The target is a bacterial RNase H type-1 domain-containing protein. Its site combines a helical surface, a neighbouring strand and nearby loops, which a 72-residue minibinder meets mainly through its first and third helices.

Target sequence: MIDVFCDGGARGNPGPAAWGFVIKVGGRTTKEDCGYIGIATNNFAEYTALVKALSYLRENFGGETAKVYLDSKLAVSQLSGEYKIKNLTIARLVRVVREIEKGLGNIVYNHIPRERNKEADRLVNIALNKNIYGA

Starting binder: QTEEEERRRQDLIVEQAVDDLSAAREKRRAGDIRGAERLERRAEALKKRLNPPHLEYLKNIARIVAQYEDRQ

Modelled complex:
């Protein structure tokens, strides 16, 4: 079983933003990554994390089924089709997600509380701190 | 106008500019250069209406969206 934890965040709306993800196979962490976006929104950062994680899965675990965990109810509702996506930028990222999904097995999107997404959240903060305060 | 209303207006301008730039890339790949140039000019006009934080937001979105759309 492949479990994917994605998170993104911004310090401001818009503000400095970053993404992070953790991939676990059989409960063991096999990949962690994060990166700085620059000025963006929370929602854009969360979708960026997802696109990067699924791209990694397609390149390394093609054809596999995975459970994806996000602490954004909005994002999960948009990905499930429950909510109409009015934001044109987000709609374009969702189209990218759907194209990546073609190279994967069944992907199930699940909402989790923020306290269950701490590893991905930590990665987001590492990327933010390195790029806001690092020189 | 409230700060929230202005932020929403700025957000919408960014969304339209990203969409125009993405559509312009699609038209260039299809050989429709005049169509692409029209959309690029509209995106440039939209950029002029953005405050500095939203202009930076646009640049970052456009970079990331292009990165993954060009892989398709």
């Amino acid at each position: 079983m492949i479990d994917v934890f994605c998170d993104g965040g911004a310090r401001g709306n818009p503000g400095p933003a970053a993404w992070g993800f953790v991939i676990k196979v059989g409960g063991r962490t096999t990949k962690e990554d994060c990166g700085y976006i620059g000025i963006a929104t929370n929602n854009f950062a969360e979708y960026t994390a997802l696109v990067k994680a699924l791209s990694y899965l397609r390149e390394n675990f093609g054809g596999e089924t995975a459970k994806v965990y996000l602490d954004s109810k909005l994002a999960v509702s948009q990905l499930s089709g429950e909510y109409k996506i009015k934001n044109l930028t987000i709609a374009r990222l969702v189209r990218v997600v759907r194209e990546i999904e073609k190279g994967l097995g069944n992907i199930v999107y699940n909402h989790i509380p923020r306290e269950r997404n701490k590893e991905a959240d930590r990665l987001v903060n590492i990327a933010l701190n390195k790029n806001i305060y690092g020189a | 106008q409230t700060e929230e209303e202005e932020r929403r207006r700025q957000d919408l301008i960014v969304e339209q500019a990203v969409d125009d730039l993405s559509a312009a890339r699609e038209k260039r790949r299809a050989g429709d250069i005049r169509g692409a140039e029209r959309l690029e000019r509209r995106a440039e006009a939209l950029k002029k209406r953005l405050n500095p934080p939203h202009l930076e937001y646009l640049k970052n979105i456009a970079r990331i969206v292009a990165q993954y759309e060009d892989r398709q």

All structures and outcomes described here are computed predictions, not experimental measurements.

## Candidate 1: R7E

Should R7E be adopted, the target is predicted to be held more weakly than by the starting design. In binder helix 1, Arg7 lies against target loop residue Asn13 and hydrogen-bonds to its backbone. Glutamate only grazes Asn13, and its negative charge may be unwelcome beside this loop. The start remains the running best.

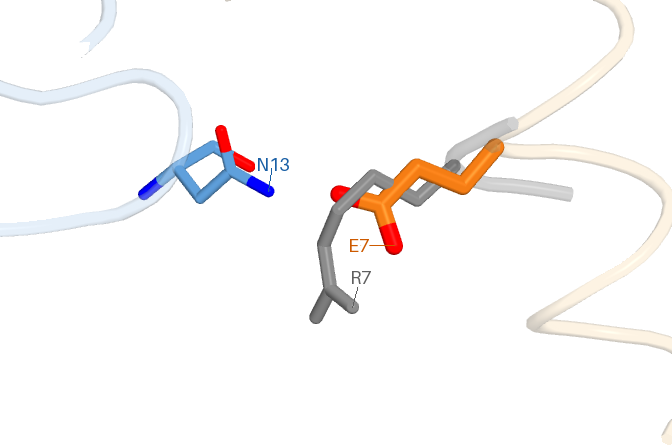
R7E beside target Asn13, with the old side chain in gray, the new one in orange and the target in blue. Here and below, any dashes link polar atoms that lie close in one sampled model; only those that persist from model to model count as bonds in the text.

## Candidate 2: E15Q+Y57I

The E15Q+Y57I variant is predicted to bind far worse and is dropped. Binder Glu15 hydrogen-bonds to target Asn87 and the Leu88 backbone. In binder helix 3, Tyr57 covers target Pro14, Ile39, Ala40 and Thr41, hydrogen-bonding to the last. The variant cannot be placed reliably, so its contacts are unknown and neither mutation can yet be blamed.

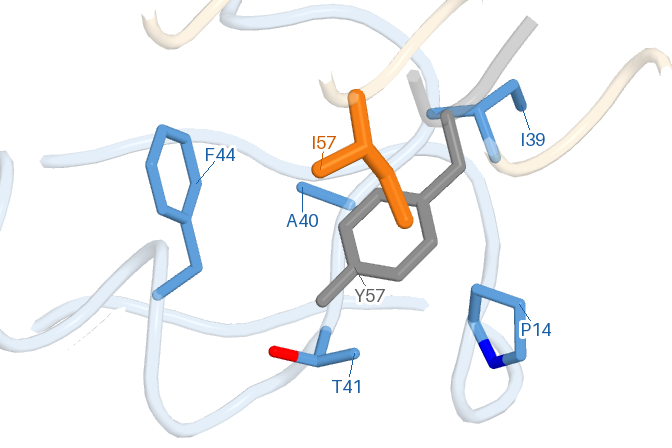
Y57I with target Pro14, Ile39, Ala40, Thr41 and Phe44.

## Candidate 3: Y57M+N60L

With Y57M+N60L in place, predicted binding falls sharply, and the start is retained. Methionine replaces the ring of binder Tyr57, while leucine lacks the amide with which binder Asn60 hydrogen-bonds to the target strand's backbone at Ile39. Either loss could matter, but no dependable model of the complex emerges.

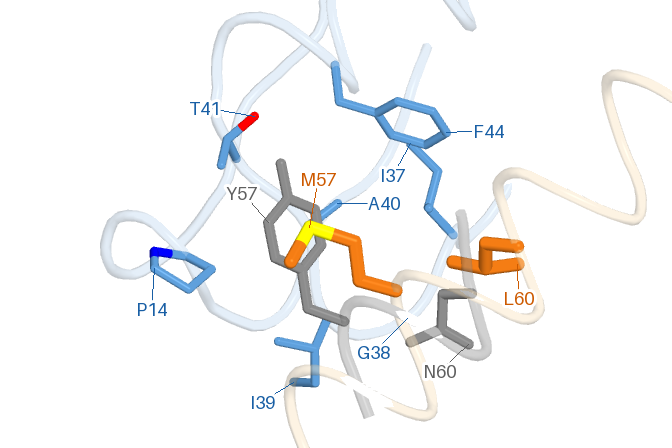
Y57M+N60L with target Pro14, Ile37 to Thr41, and Phe44.

## Candidate 4: E15Q

E15Q in the binder, compared with the running best, produces tighter predicted binding and is carried forward. Gln15 gives up the hydrogen bond to target Asn87, keeps the one to the Leu88 backbone and rests against both residues. A neutral amide may be easier to bury against this loop than a carboxylate. The result also points to Y57I as the liability in candidate 2.

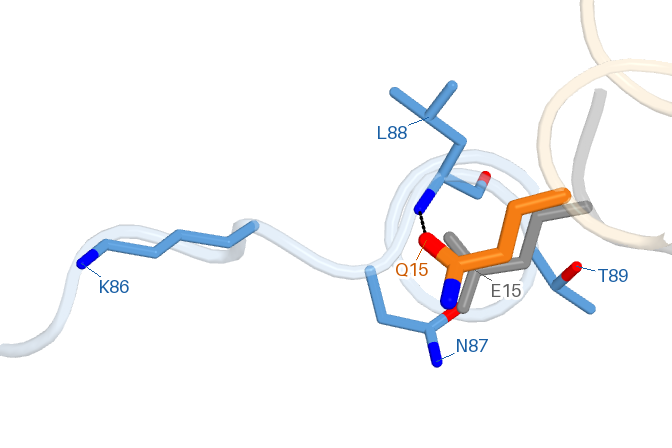
E15Q with target Lys86, Asn87, Leu88 and Thr89.

## Candidate 5: A23G+Y68Q

Should A23G+Y68Q be adopted, the target is expected to be held more tightly, and both mutations join the running best. Binder Ala23 has no steady contact, and glycine only brushes target Arg92. Binder Gln68 keeps tyrosine's packing against target Val51 and Val96 but loses its hydrogen bond to Lys52. Nearby, binder Val65 gains contact with target Phe44 and Leu93, so helix 3 may sit more snugly, though neither mutation can be credited alone.

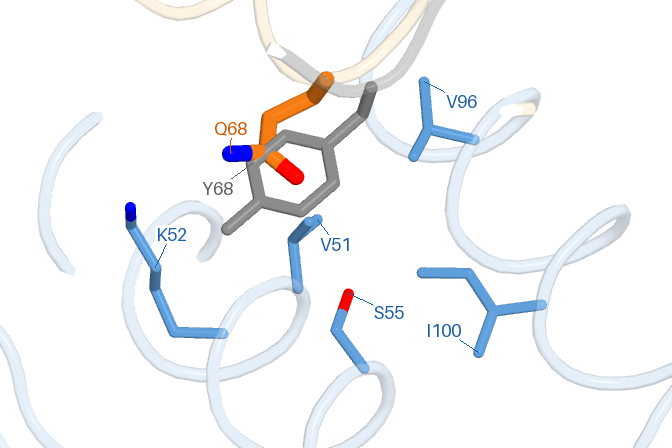
Y68Q with target Val51, Lys52, Ser55, Val96 and Ile100.

## Candidate 6: Y57L

The Y57L variant binds far worse in the model and is discarded. Binder Tyr57 spans target Pro14, Ile39, Ala40 and Thr41, whereas leucine reaches only Ala40. Binder His54 also loses target Pro14. The running best already lacks the hydrogen bond to target Thr41, so tyrosine's value probably lies in its broad ring.

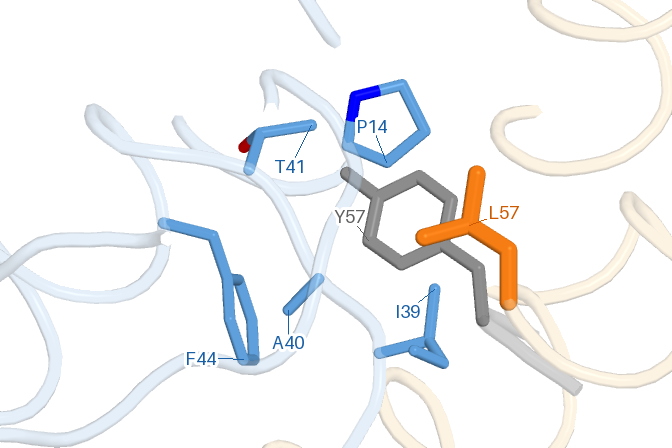
Y57L with target Pro14, Ile39, Ala40, Thr41 and Phe44.

## Candidate 7: P53F+E69M

With P53F+E69M in place, computed binding falls steeply, and neither is kept. In binder helix 3, Phe53 presses against target Pro14 and Ile39, which proline hardly reaches, but binder His54 loses its own contact with that Pro14. Binder Met69 trades glutamate's salt bridge to target Arg92 for a faint touch on Val96. Either loss may outweigh the added packing.

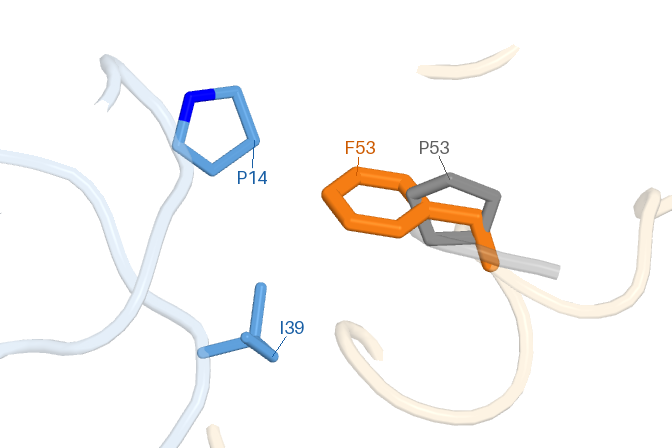
P53F with target Pro14 and Ile39.

## Candidate 8: H54L

H54L, compared with the running best, produces much looser predicted binding and is rejected. His54, early in binder helix 3, rests against target Pro14, and a flat ring may suit proline better than a branched chain does. The variant's placement is too uncertain to confirm this.

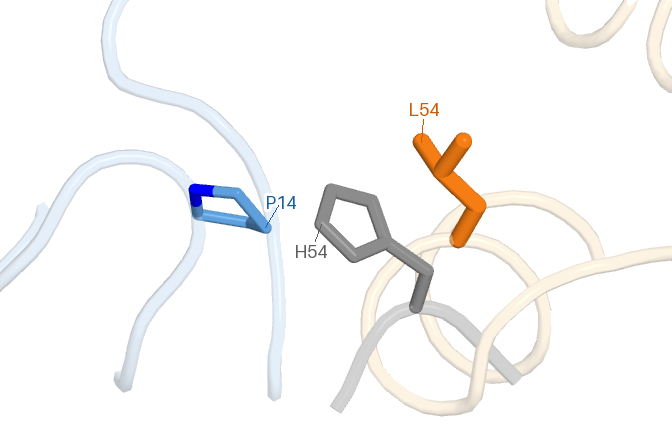
H54L with target Pro14.

## Candidate 9: R7A+R71K

Should R7A+R71K be adopted, the target is predicted to be held about equally tightly, so the running best stands. Binder Arg7 contacts target Asn13, and binder Arg71 forms a salt bridge with target Glu59. Neither replacement keeps a steady contact, so both interactions appear dispensable. The penalty for R7E therefore more likely comes from adding glutamate than from removing arginine.

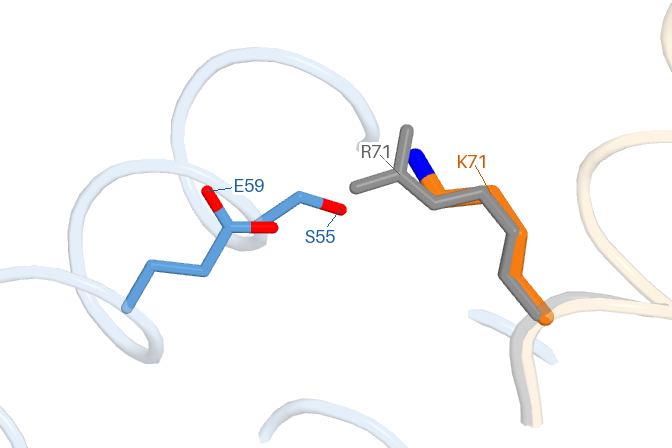
R71K with target Ser55 and Glu59.

## Candidate 10: D19Q+V65I

The D19Q+V65I variant is expected to bind worse and is set aside. Binder Gln19 still lies against target Leu88, but aspartate's salt bridge to Arg92 becomes a hydrogen bond. Binder Ile65 keeps valine's contacts with target Phe44 and Leu93 and adds Arg92. The lost charge pairing is a plausible cause, although the extra bulk may contribute.

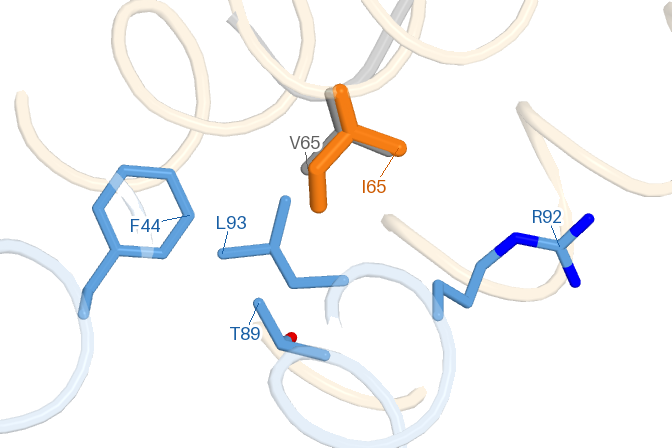
V65I with target Phe44, Thr89, Arg92 and Leu93.

## Candidate 11: E56R+Q68Y

With E56R+Q68Y in place, predicted binding stays about level, and the running best is unchanged. Binder Arg56 loses most of glutamate's contact with target Ile39, while binder Tyr68 adds target Thr48 to its packing against Val51 and Val96. The two effects may cancel, or both may be small.

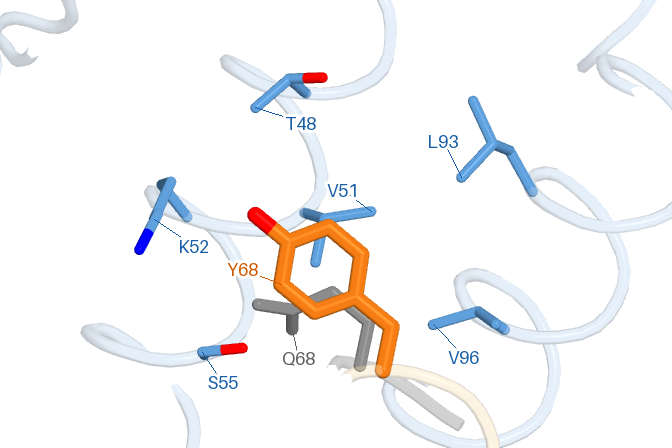
Q68Y with target Thr48, Val51, Lys52 and Val96.

## Candidate 12: S22E+Q68L

S22E+Q68L, compared with the running best, produces far looser modelled binding and is dropped. Binder Ser22 rests against target Arg92. Glutamate forms a salt bridge there, but binder Asp19 and Glu26 lose theirs, and binder Gln15 loses its hydrogen bond to target Leu88. The longer side chain may unsettle helix 1. However, binder Leu68 also loses target Val96, keeping only Val51, so the cause is not isolated.

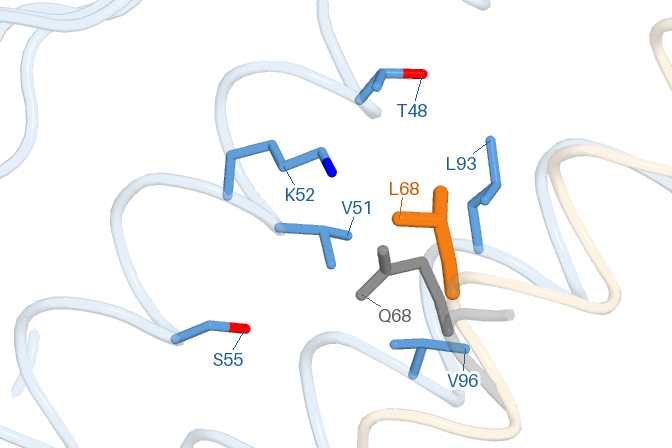
Q68L with target Thr48, Val51, Lys52 and Val96.

## Candidate 13: I64L+V65L

Should I64L+V65L be adopted, the predicted hold on the target is about the same, and the pair is not kept. Binder residue 64 stays on target Phe44 while exchanging Ile37 for Thr48. Binder residue 65 moves from target Phe44 and Leu93 to Arg92. This largely nonpolar patch seems to accept more than one aliphatic arrangement.

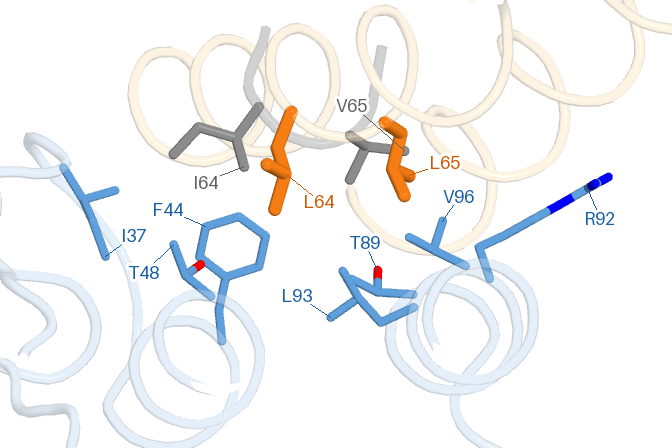
I64L+V65L with target Ile37, Phe44, Thr48, Arg92 and Leu93.

## Candidate 14: I61A+Q68Y

The I61A+Q68Y variant is predicted to bind better and becomes the running best. Binder Ala61 keeps isoleucine's contact with target Phe44, which binder Tyr57 now also reaches. Restored binder Tyr68 stays on target Val51 and Val96 and hydrogen-bonds to Lys52. Since Q68Y brings no net gain alongside E56R, the smaller alanine may help by letting the helices settle, but it is not tested alone.

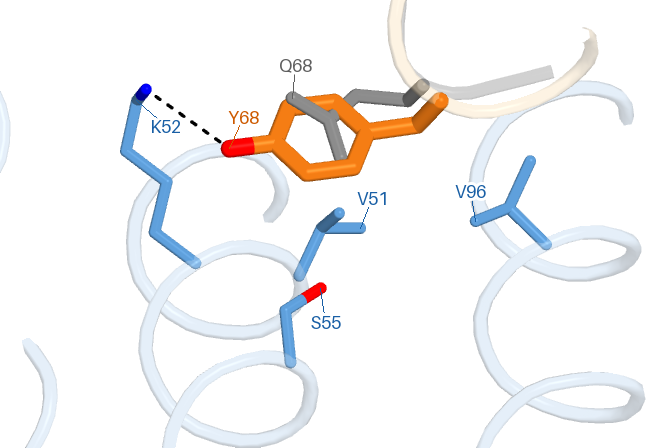
Q68Y with target Val51, Lys52, Ser55 and Val96.

## Candidate 15: D19Q+R63I

With D19Q+R63I in place, computed binding falls, and the pair is rejected. Binder Gln19 loses aspartate's salt bridge to target Arg92 and only skims Lys86 and Leu88. Binder Ile63 cannot reproduce arginine's hydrogen bond to the backbone of target Ile37. This second setback involving D19Q suggests that the charge matters, without isolating it.

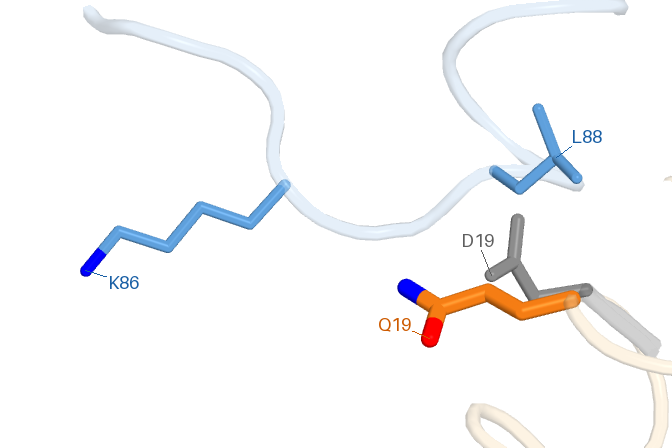
D19Q with target Lys86 and Leu88, the old binder overlaid on the new pose.

## Candidate 16: S22A

S22A, compared with the running best, produces much looser predicted binding and is not adopted. Binder Ser22 sits against target Arg92, whereas alanine only grazes Leu88. Binder Gln15 leaves target Asn87 and Leu88, and binder Arg25 approaches the like charge of target Arg92. The small hydroxyl probably helps position helix 1.

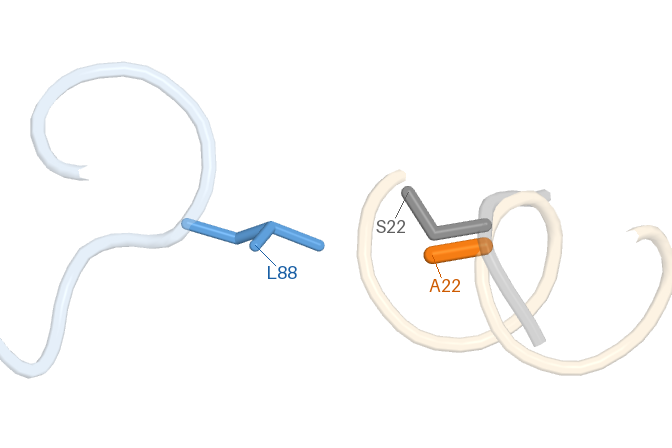
S22A with target Leu88, the old binder overlaid on the new pose.

## Final design and target preferences

Candidate 14 is the best overall and is predicted to bind far better than the start. It carries E15Q+A23G+I61A, with position 68 returned to tyrosine, and its interface is modelled with confidence.

Final binder: QTEEEERRRQDLIVQQAVDDLSGAREKRRAGDIRGAERLERRAEALKKRLNPPHLEYLKNAARIVAQYEDRQ

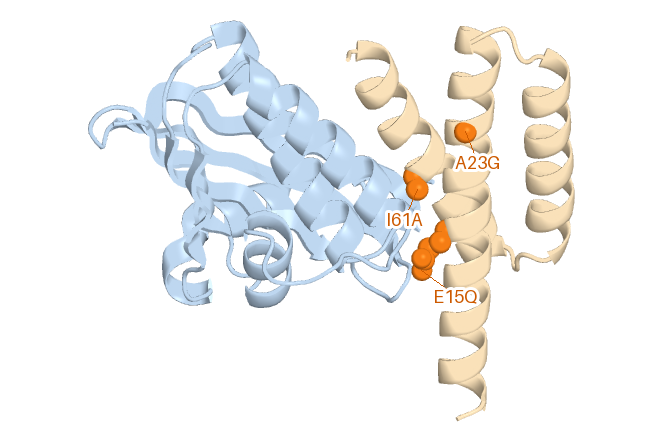
The final complex, with the target in pale blue, the binder in pale orange and side chains that differ from the start as orange spheres.

On binder helix 3, the predictions favor rings at His54 and Tyr57, covering target Pro14 and the adjacent strand, whose backbone takes hydrogen bonds from binder Asn60 and Arg63. Around target Phe44, the best binder has a small Ala61 and aliphatic residues at 64 and 65, where leucines are also tolerated. Binder position 68 accepts tyrosine or glutamine against target Val51 and Val96, depending on the accompanying mutations.

On binder helix 1, they favor neutral Gln15 against target Asn87 and Leu88, and small, polar Ser22 beside target Arg92. Binder Asp19 and Glu26, with Glu69 from helix 3, surround that arginine with negative charge.

The clearest changes to avoid in the binder are aliphatic replacements for Tyr57, leucine at 54, alanine at 22 and glutamate at 7. Paired mutations also argue, less directly, against neutralizing Asp19 or placing glutamate at 22.